# Recognising a Helix and a Strand on Para-Rep C2

A surface that mixes charged side chains, hydrocarbon and exposed backbone poses a problem of compensation: a binder must cover the nonpolar patches while replacing the hydrogen bonds that polar groups make with water. Such a surface occurs on Para-Rep C2, the CRESS-DNA virus Rep endonuclease domain from Milk vetch dwarf C2 alphasatellite, paired here with an 85-residue minibinder.

Target sequence: MASKRWCFTLNYKTALERETFISLFSRDELNYFVCGDEIAPTTGQKHLQGYVSMKKLIRLGGLKKKFGSIAHWEIAKGDDFQNRDYCTKETLIAEIGAP

Starting binder: SEEDERRGRRFHAVPLRMLQRHGPGNLRRAARIIIAQARRELGIPEDEELKVFAVFDEEHDVYAVRFLFRGKSYLPVLSAAEVAQ

The predicted pose of the binder on its target:
Amino acid sequence: MASKRWCFTLNYKTALERETFISLFSRDELNYFVCGDEIAPTTGQKHLQGYVSMKKLIRLGGLKKKFGSIAHWEIAKGDDFQNRDYCTKETLIAEIGAP
Amino acid sequence: SEEDERRGRRFHAVPLRMLQRHGPGNLRRAARIIIAQARRELGIPEDEELKVFAVFDEEHDVYAVRFLFRGKSYLPVLSAAEVAQ
Repeated sequence: MASKRWCFTLNYKTALERETFISLFSRDELNYFVCGDEIAPTTGQKHLQGYVSMKKLIRLGGLKKKFGSIAHWEIAKGDDFQNRDYCTKETLIAEIGAP
Repeated sequence: SEEDERRGRRFHAVPLRMLQRHGPGNLRRAARIIIAQARRELGIPEDEELKVFAVFDEEHDVYAVRFLFRGKSYLPVLSAAEVAQ
């Protein structure tokens, strides 16, 4: 199934891994991107919680080719504002564009 | 607080001048070095503001600076050894 709008989570160990993933997002290919940095309360696992609205339809395979296979992707529900609120409930670490 | 720092509150994309005021000293110095080199390599005018997000990676002993320029994302890095020189 293809969509323009996706949510993702990424478990990371180092700041460089986190930043490398975020740096794959460029304004030229997306309408909106927002990402928060979170810590799972039960495990202490550091993770990104993010949302992207792409300019073109993309399938999961295309996302993996473009961004690697390290994130978990789901087709987004809700609008840009609702997803921004969810992704930034703990922090806001990166944002490109406006809702 | 330590939780705010761990969650990255101090590292939102900010003008480099603001990072100098609120970040660790070596982080600010590293970011200045990295951005100066990036400006030379990419031809970024000195008067064009860059909002930067700077971090230190303890596992790899490197500083990294993330910024957008003309719609593209960049993540130049510099080793802690190079910053110490």

All structures and outcomes here are model predictions, untested by experiment. Each trial makes one or more mutations in the parent sequence, meaning the best binder so far, and is judged against it.

## Trial 1: Position 73

With threonine in place of Ser73, predicted binding is on par with that of the parent sequence. Both residues, on the binder's third strand, lie against target Ser23 and hydrogen-bond to the backbone of target Phe25. Threonine adds a hydrogen bond from its backbone to target Ser26, while binder Leu68 loses contact with target Ile96. The mutation is not kept.

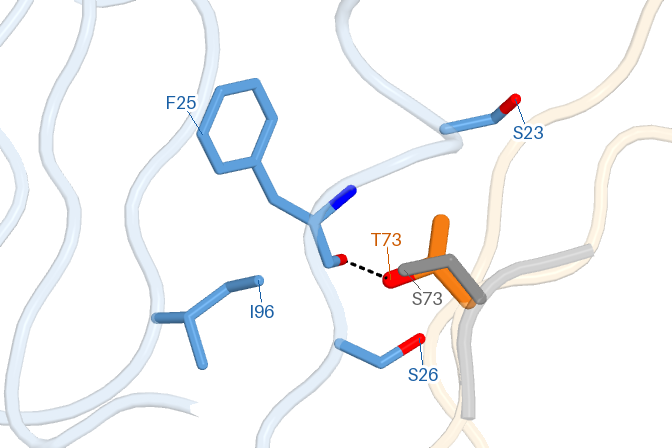
Threonine (orange) in place of Ser73 (gray), with target Ser23, Phe25, Ser26 and Ile96 in blue. Only one of the repeated predictions is pictured each time, with dashes for its possible hydrogen bonds; the discussion ignores those that don't recur across predictions.

## Trial 2: Positions 53, 57 and 71

Computationally, the binder carrying glutamine in place of Phe53, leucine in place of Asp57 and histidine in place of Gly71 binds far less favorably than the parent sequence. No reliable bound structure emerges. In the parent, Phe53 rests on target Glu19 and Ile93, Asp57 hydrogen-bonds to the start of the target helix, and Gly71 pairs backbones with target Arg27. This trial cannot separate the mutations, and all are discarded.

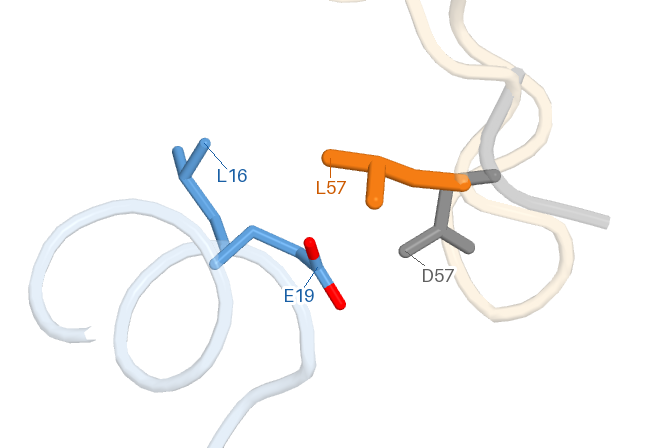
Leucine in place of Asp57 near target Leu16 and Glu19, with the old binder overlaid on the new pose.

## Trial 3: Positions 4, 19 and 73

With glutamate in place of Asp4, methionine in place of Leu19 and threonine in place of Ser73, the modelled complex is about as stable as before. Positions 4 and 19, in the binder's first helix, make no lasting target contact, and Thr73 behaves as in trial 1. Binder Arg10 now reaches target Gly97 and Ala98, while packing against target Ile96 and Thr20 is lost. The parent sequence stands.

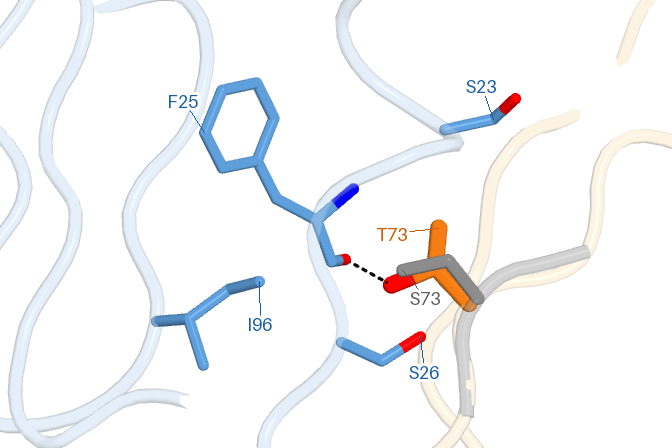
Threonine in place of Ser73, with target Ser23, Phe25, Ser26 and Ile96.

## Trial 4: Positions 30, 35, 53 and 68

Given methionine in place of Ala30, glutamate in place of Ile35 and arginine in place of both Phe53 and Leu68, the binder's predicted grip loosens. Arg53 keeps the contact with target Ile93 and forms a salt bridge to target Glu19, but approaches the similarly charged target Arg18. Arg68 still meets target Ile96, setting a charged residue against hydrocarbon, while positions 30 and 35 lie outside the interface. No single cause is isolated, and nothing is retained.

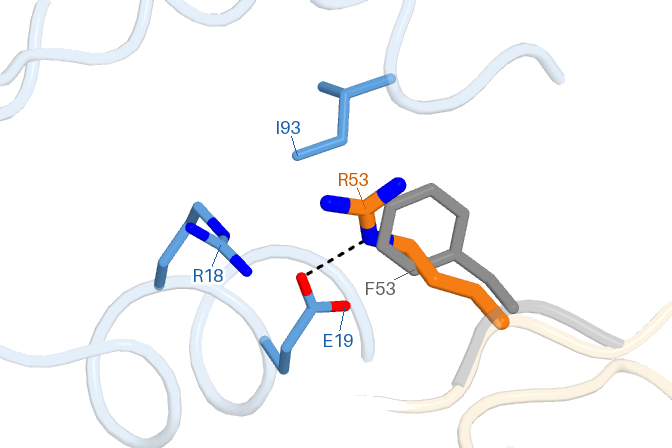
Arginine in place of Phe53, with target Arg18, Glu19 and Ile93.

## Trial 5: Position 57

The variant assessed here has only leucine in place of Asp57, and its predicted binding is far weaker than that of the parent sequence. The aspartate, on the binder's first strand, hydrogen-bonds to target Thr14 and to the backbone of target Ala15 and Leu16. A helix's first turn exposes unpaired NH groups and partial positive charge, which suit a carboxylate. Leucine is similar in size but its side chain accepts no hydrogen bonds, which probably explains why the variant finds no dependable binding position. This mutation alone could account for trial 2, and Asp57 stays.

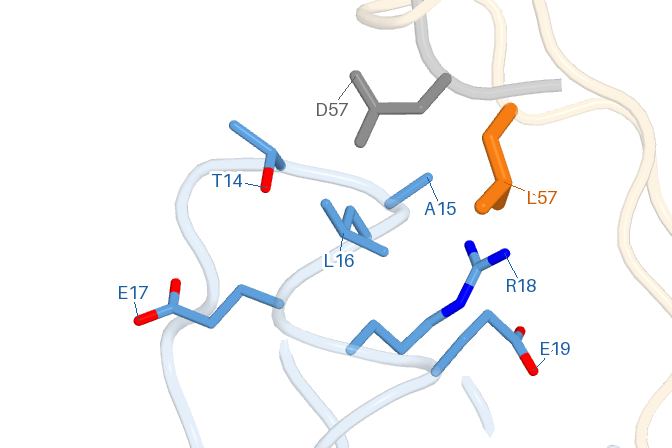
Leucine in place of Asp57, with target residues Thr14 through Glu19.

## Trial 6: Positions 62, 68, 73 and 81

A binder with alanine in place of Val62, glutamine in place of Leu68, threonine in place of Ser73 and arginine in place of Ala81 is computed to bind much less favorably. Its placement becomes uncertain. Since Thr73 is tolerated alone, suspicion falls on the others: Leu68 covers target Ile96, Val62 grazes target Leu16, and Ala81 lies off the interface. Poorer nonpolar packing is plausible but unproven. The set is dropped.

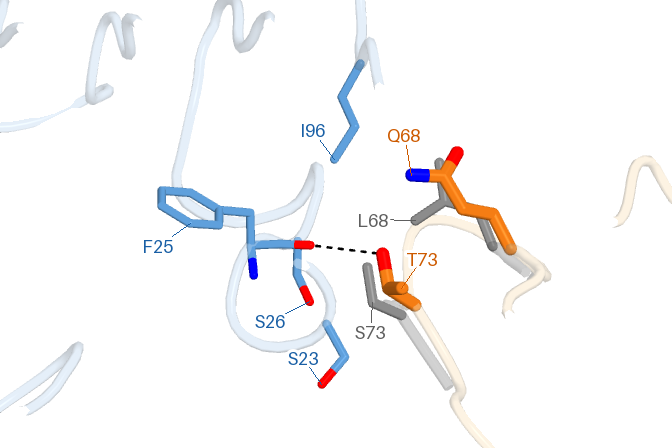
Threonine in place of Ser73 and glutamine in place of Leu68, with target Ser23, Phe25, Ser26 and Ile96.

## Trial 7: Positions 6, 53 and 66

With phenylalanine in place of Arg6, valine in place of Phe53 and isoleucine in place of Arg66, the predicted complex is far less stable. Its geometry is unresolved. In the parent, Arg66 extends from the second strand to pair with the charge of target Glu19, lean on target Ile22 and hydrogen-bond to the backbone of target Ile93. Isoleucine can supply only the packing, making it a likely contributor, though its effect is not isolated. None is kept.

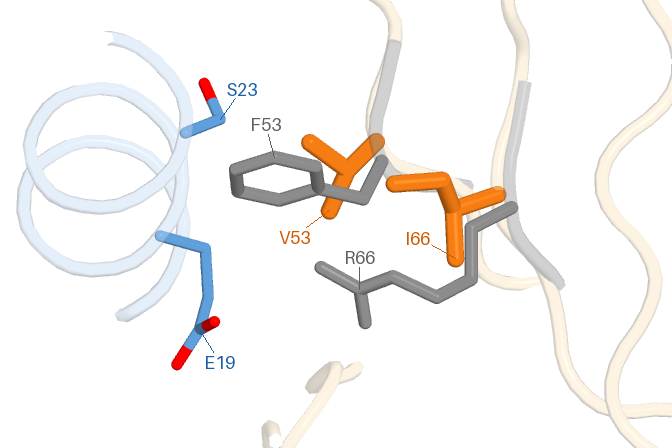
Valine in place of Phe53 and isoleucine in place of Arg66 near target Glu19 and Ser23, with the old binder overlaid on the new pose.

## Trial 8: Positions 12, 62 and 71

With glutamate in place of His12, isoleucine in place of Val62 and asparagine in place of Gly71, the modelled grip neither tightens nor loosens. Glu12 gives up histidine's hydrogen bond to the backbone of target Leu92 and sits near another negative charge, target Glu95. Asn71 extends the backbone pairing from target Arg27 to Asp28, while Ile62 still only brushes target Leu16. Gains and losses may cancel, and the parent sequence is unchanged.

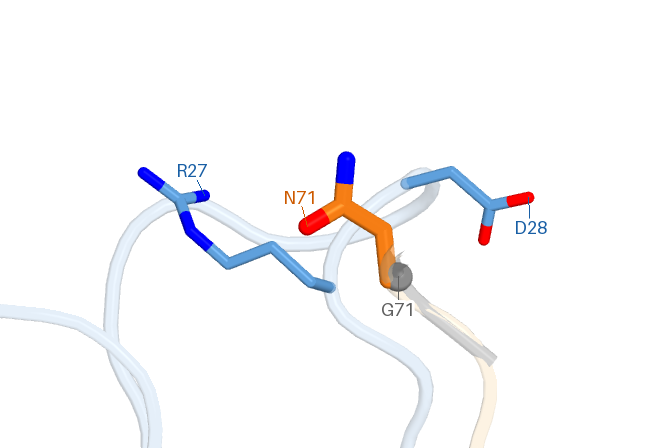
Asparagine in place of Gly71, with target Arg27 and Asp28.

## Trial 9: Positions 7, 70, 73 and 75

This variant has tyrosine in place of Arg7, Arg70 and Leu75, and proline in place of Ser73; its predicted binding is far weaker. It cannot be placed with confidence. Proline lacks both serine's hydroxyl and a backbone NH, so it may disrupt the third strand beside target Phe25. Tyrosine may also be too bulky where Leu75 fits against target Glu19, Thr20 and Ser23. All four mutations are rejected.

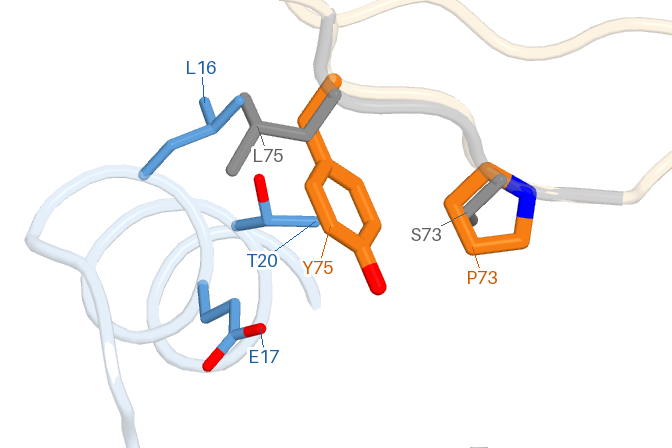
Tyrosine in place of Leu75 and proline in place of Ser73, with target Leu16, Glu17 and Thr20 and the old binder overlaid on the new pose.

## Trial 10: Position 55

Computationally, the binder with tryptophan in place of Val55 binds far less favorably than the parent sequence. Valine sits on the first strand against target Ala15 and Glu19, whereas the tryptophan variant has no well-defined complex. The large indole probably holds the sheet away from the target helix, perhaps displacing nearby binder Asp57. Valine remains.

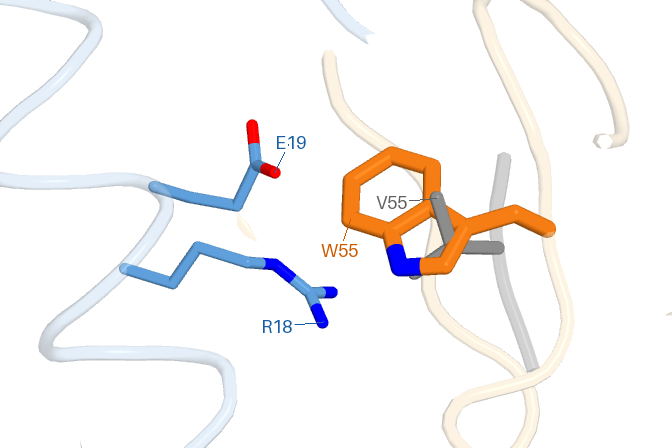
Tryptophan in place of Val55 near target Arg18 and Glu19, with the old binder overlaid on the new pose.

## Trial 11: Positions 57, 66, 71 and 72

With valine in place of Asp57, isoleucine in place of Arg66, asparagine in place of Gly71 and threonine in place of Lys72, the complex is predicted to be much less stable. No trustworthy arrangement is found. The variant lacks both the carboxylate that caps the target helix and the arginine that pairs with target Glu19. Trial 5 suggests that the first loss could suffice. Nothing is carried forward.

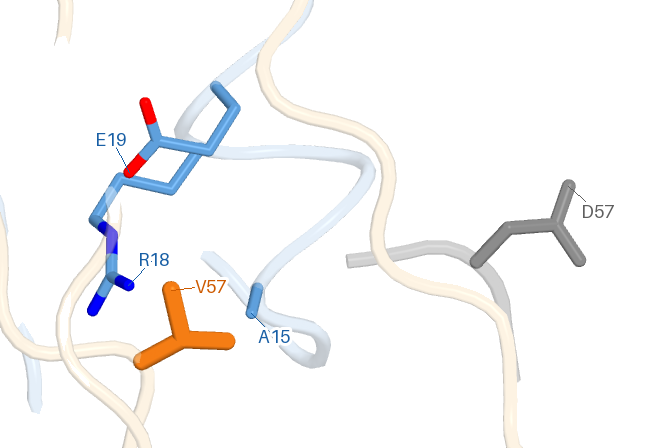
Valine in place of Asp57 near target Ala15, Arg18 and Glu19, with the old binder overlaid on the new pose.

## Trial 12: Position 53

With arginine in place of Phe53 as the sole mutation, the predicted grip tightens. Arginine preserves the packing against target Ile93 and offers target Glu19 a salt bridge where phenylalanine offers only a nonpolar surface. A long side chain with a charged tip appears to suit this mixed patch despite nearby target Arg18. The setback in trial 4 therefore probably involves the accompanying mutations. Arg53 enters the parent sequence.

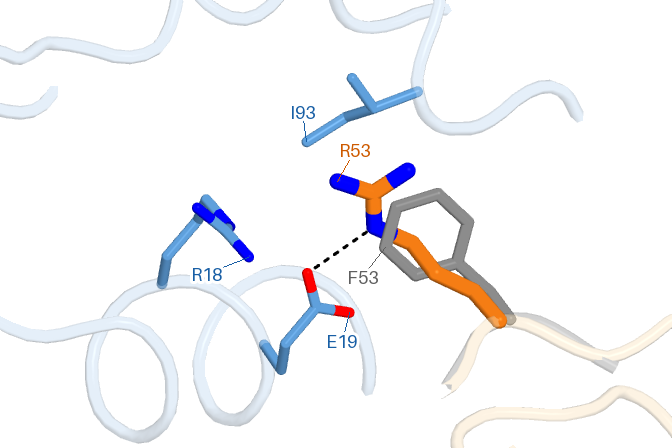
Arginine in place of Phe53, with target Arg18, Glu19 and Ile93.

## Trial 13: Position 73

Threonine in place of Ser73, now assessed alongside Arg53, gives predicted binding level with that of the parent sequence. Thr73 again adds a hydrogen bond to target Ser26. Meanwhile Arg53 moves away from target Arg18 and trades its salt bridge for a hydrogen bond to the backbone of target Ile93, suggesting that it has more than one useful arrangement. The mutation is not adopted.

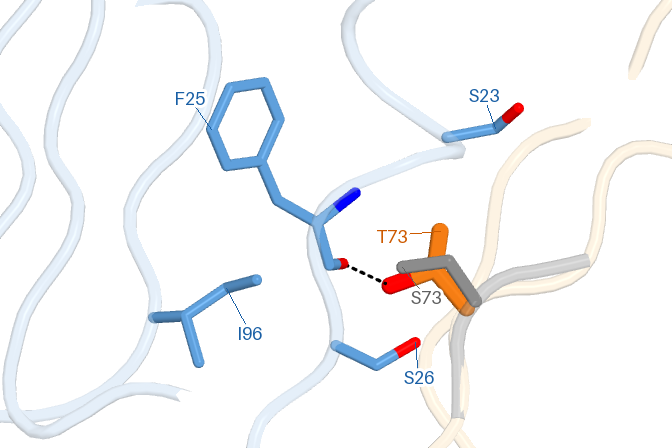
Threonine in place of Ser73, with target Ser23, Phe25, Ser26 and Ile96.

## Trial 14: Positions 59, 60 and 71

The binder carrying asparagine in place of Glu59, valine in place of His60 and histidine in place of Gly71 is computed to bind less favorably. Asn59 still touches target Thr14, but Val60 scarcely reaches target Leu16, which His60 covers, and binder Asp57 loses its hydrogen bond to target Ala15. His71 keeps the backbone pairing with target Arg27 and gains a hydrogen bond to target Asp28. A looser fit at the start of the target helix may outweigh that gain. The set is discarded.

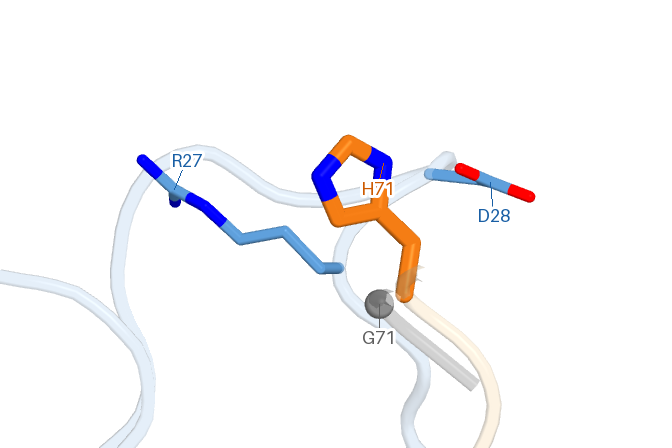
Histidine in place of Gly71, with target Arg27 and Asp28.

## Trial 15: Positions 12, 28, 45 and 73

With arginine in place of His12, glutamate in place of Arg28, glycine in place of Pro45 and threonine in place of Ser73, the modelled complex is slightly more stable. Of these, only Thr73 consistently touches the target, adding its hydrogen bond to target Ser26. Because threonine alone makes no appreciable difference, the contacts do not explain this small gain. All four mutations join the parent sequence.

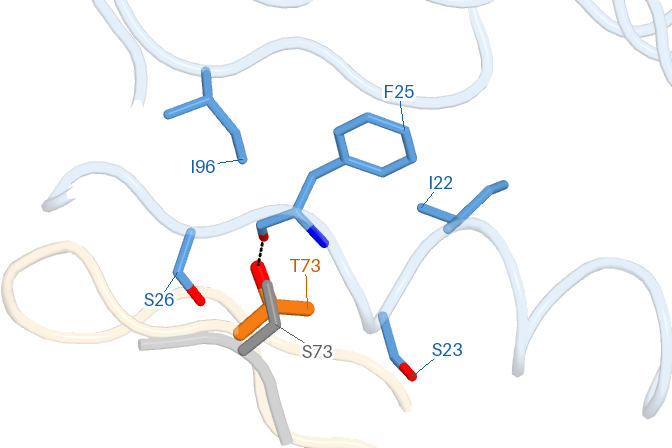
Threonine in place of Ser73, with target Ile22, Ser23, Phe25, Ser26 and Ile96.

## Trial 16: Positions 5, 15 and 35

Given arginine in place of Glu5 and alanine in place of both Pro15 and Ile35, the binder's predicted grip tightens. These helical positions make no persistent target contact before or after. Elsewhere, binder Lys51 gains a hydrogen bond to the backbone of target Glu95 and binder Lys72 a salt bridge to target Asp28, while Thr73 loses its bond to target Phe25. Alanine suits a helix better than proline, so an indirect effect through the fold is possible, but no mutation can be credited alone. All three are kept.

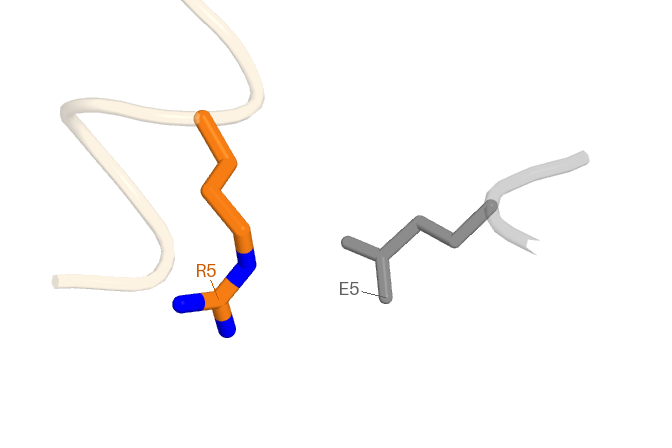
Arginine in place of Glu5, with the old binder overlaid on the new pose and no target residue near enough to draw.

## Trial 17: Positions 49, 51, 56 and 72

This variant has proline in place of Glu49, glutamate in place of Lys51, tyrosine in place of Phe56 and arginine in place of Lys72; its predicted binding roughly matches that of the parent sequence. Arg72 preserves the salt bridge to target Asp28, and Glu51 loses the hydrogen bond to target Glu95 without evident net cost. Pro49 stays off the interface, and Tyr56 only skims target Ala15. The parent sequence is retained.

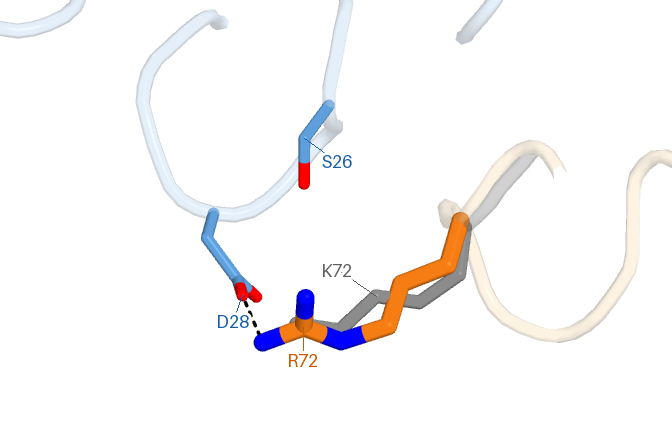
Arginine in place of Lys72, with target Ser26 and Asp28.

## What the target asks of a binder

The best design comes from trial 16 and is predicted to bind far better than the start. It carries the new residues Arg5, Arg12, Ala15, Glu28, Ala35, Gly45, Arg53 and Thr73, and its interface is modelled with confidence.

Final sequence: SEEDRRRGRRFRAVALRMLQRHGPGNLERAARIIAAQARRELGIGEDEELKVRAVFDEEHDVYAVRFLFRGKTYLPVLSAAEVAQ

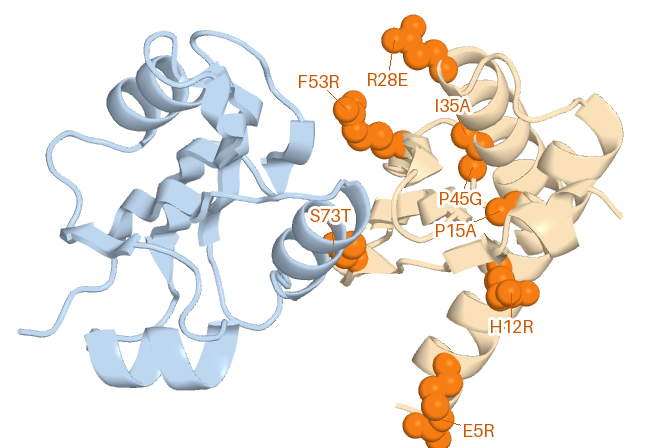
The final complex, with the target in pale blue, the binder in pale orange and side chains that differ from the start as orange spheres.

The predictions favor a binder sheet laid against the target helix, with aspartate at binder position 57 capping that helix, compact valine at 55, and histidine at 60 covering target Leu16. They favor arginine at 66, paired with target Glu19, and at 53, against target Ile93. Arg53 is the only mutation shown to improve predicted binding alone, although its salt bridge is absent from the final model.

Around this core, the favored design keeps leucines at 68 and 75 for packing, serine or threonine at 73 against target Ser23, and lysine or arginine at 72 opposite target Asp28. Position 71 pairs with target Arg27 through its backbone. Positions away from the interface also appear to matter.

The clearest things to avoid are a nonpolar side chain at 57 and great bulk at 55. Isoleucine at 66, polar residues at 68, valine at 60, proline at 73 and tyrosine at 75 also accompany weaker predicted binding, but each is seen only in combination with other mutations.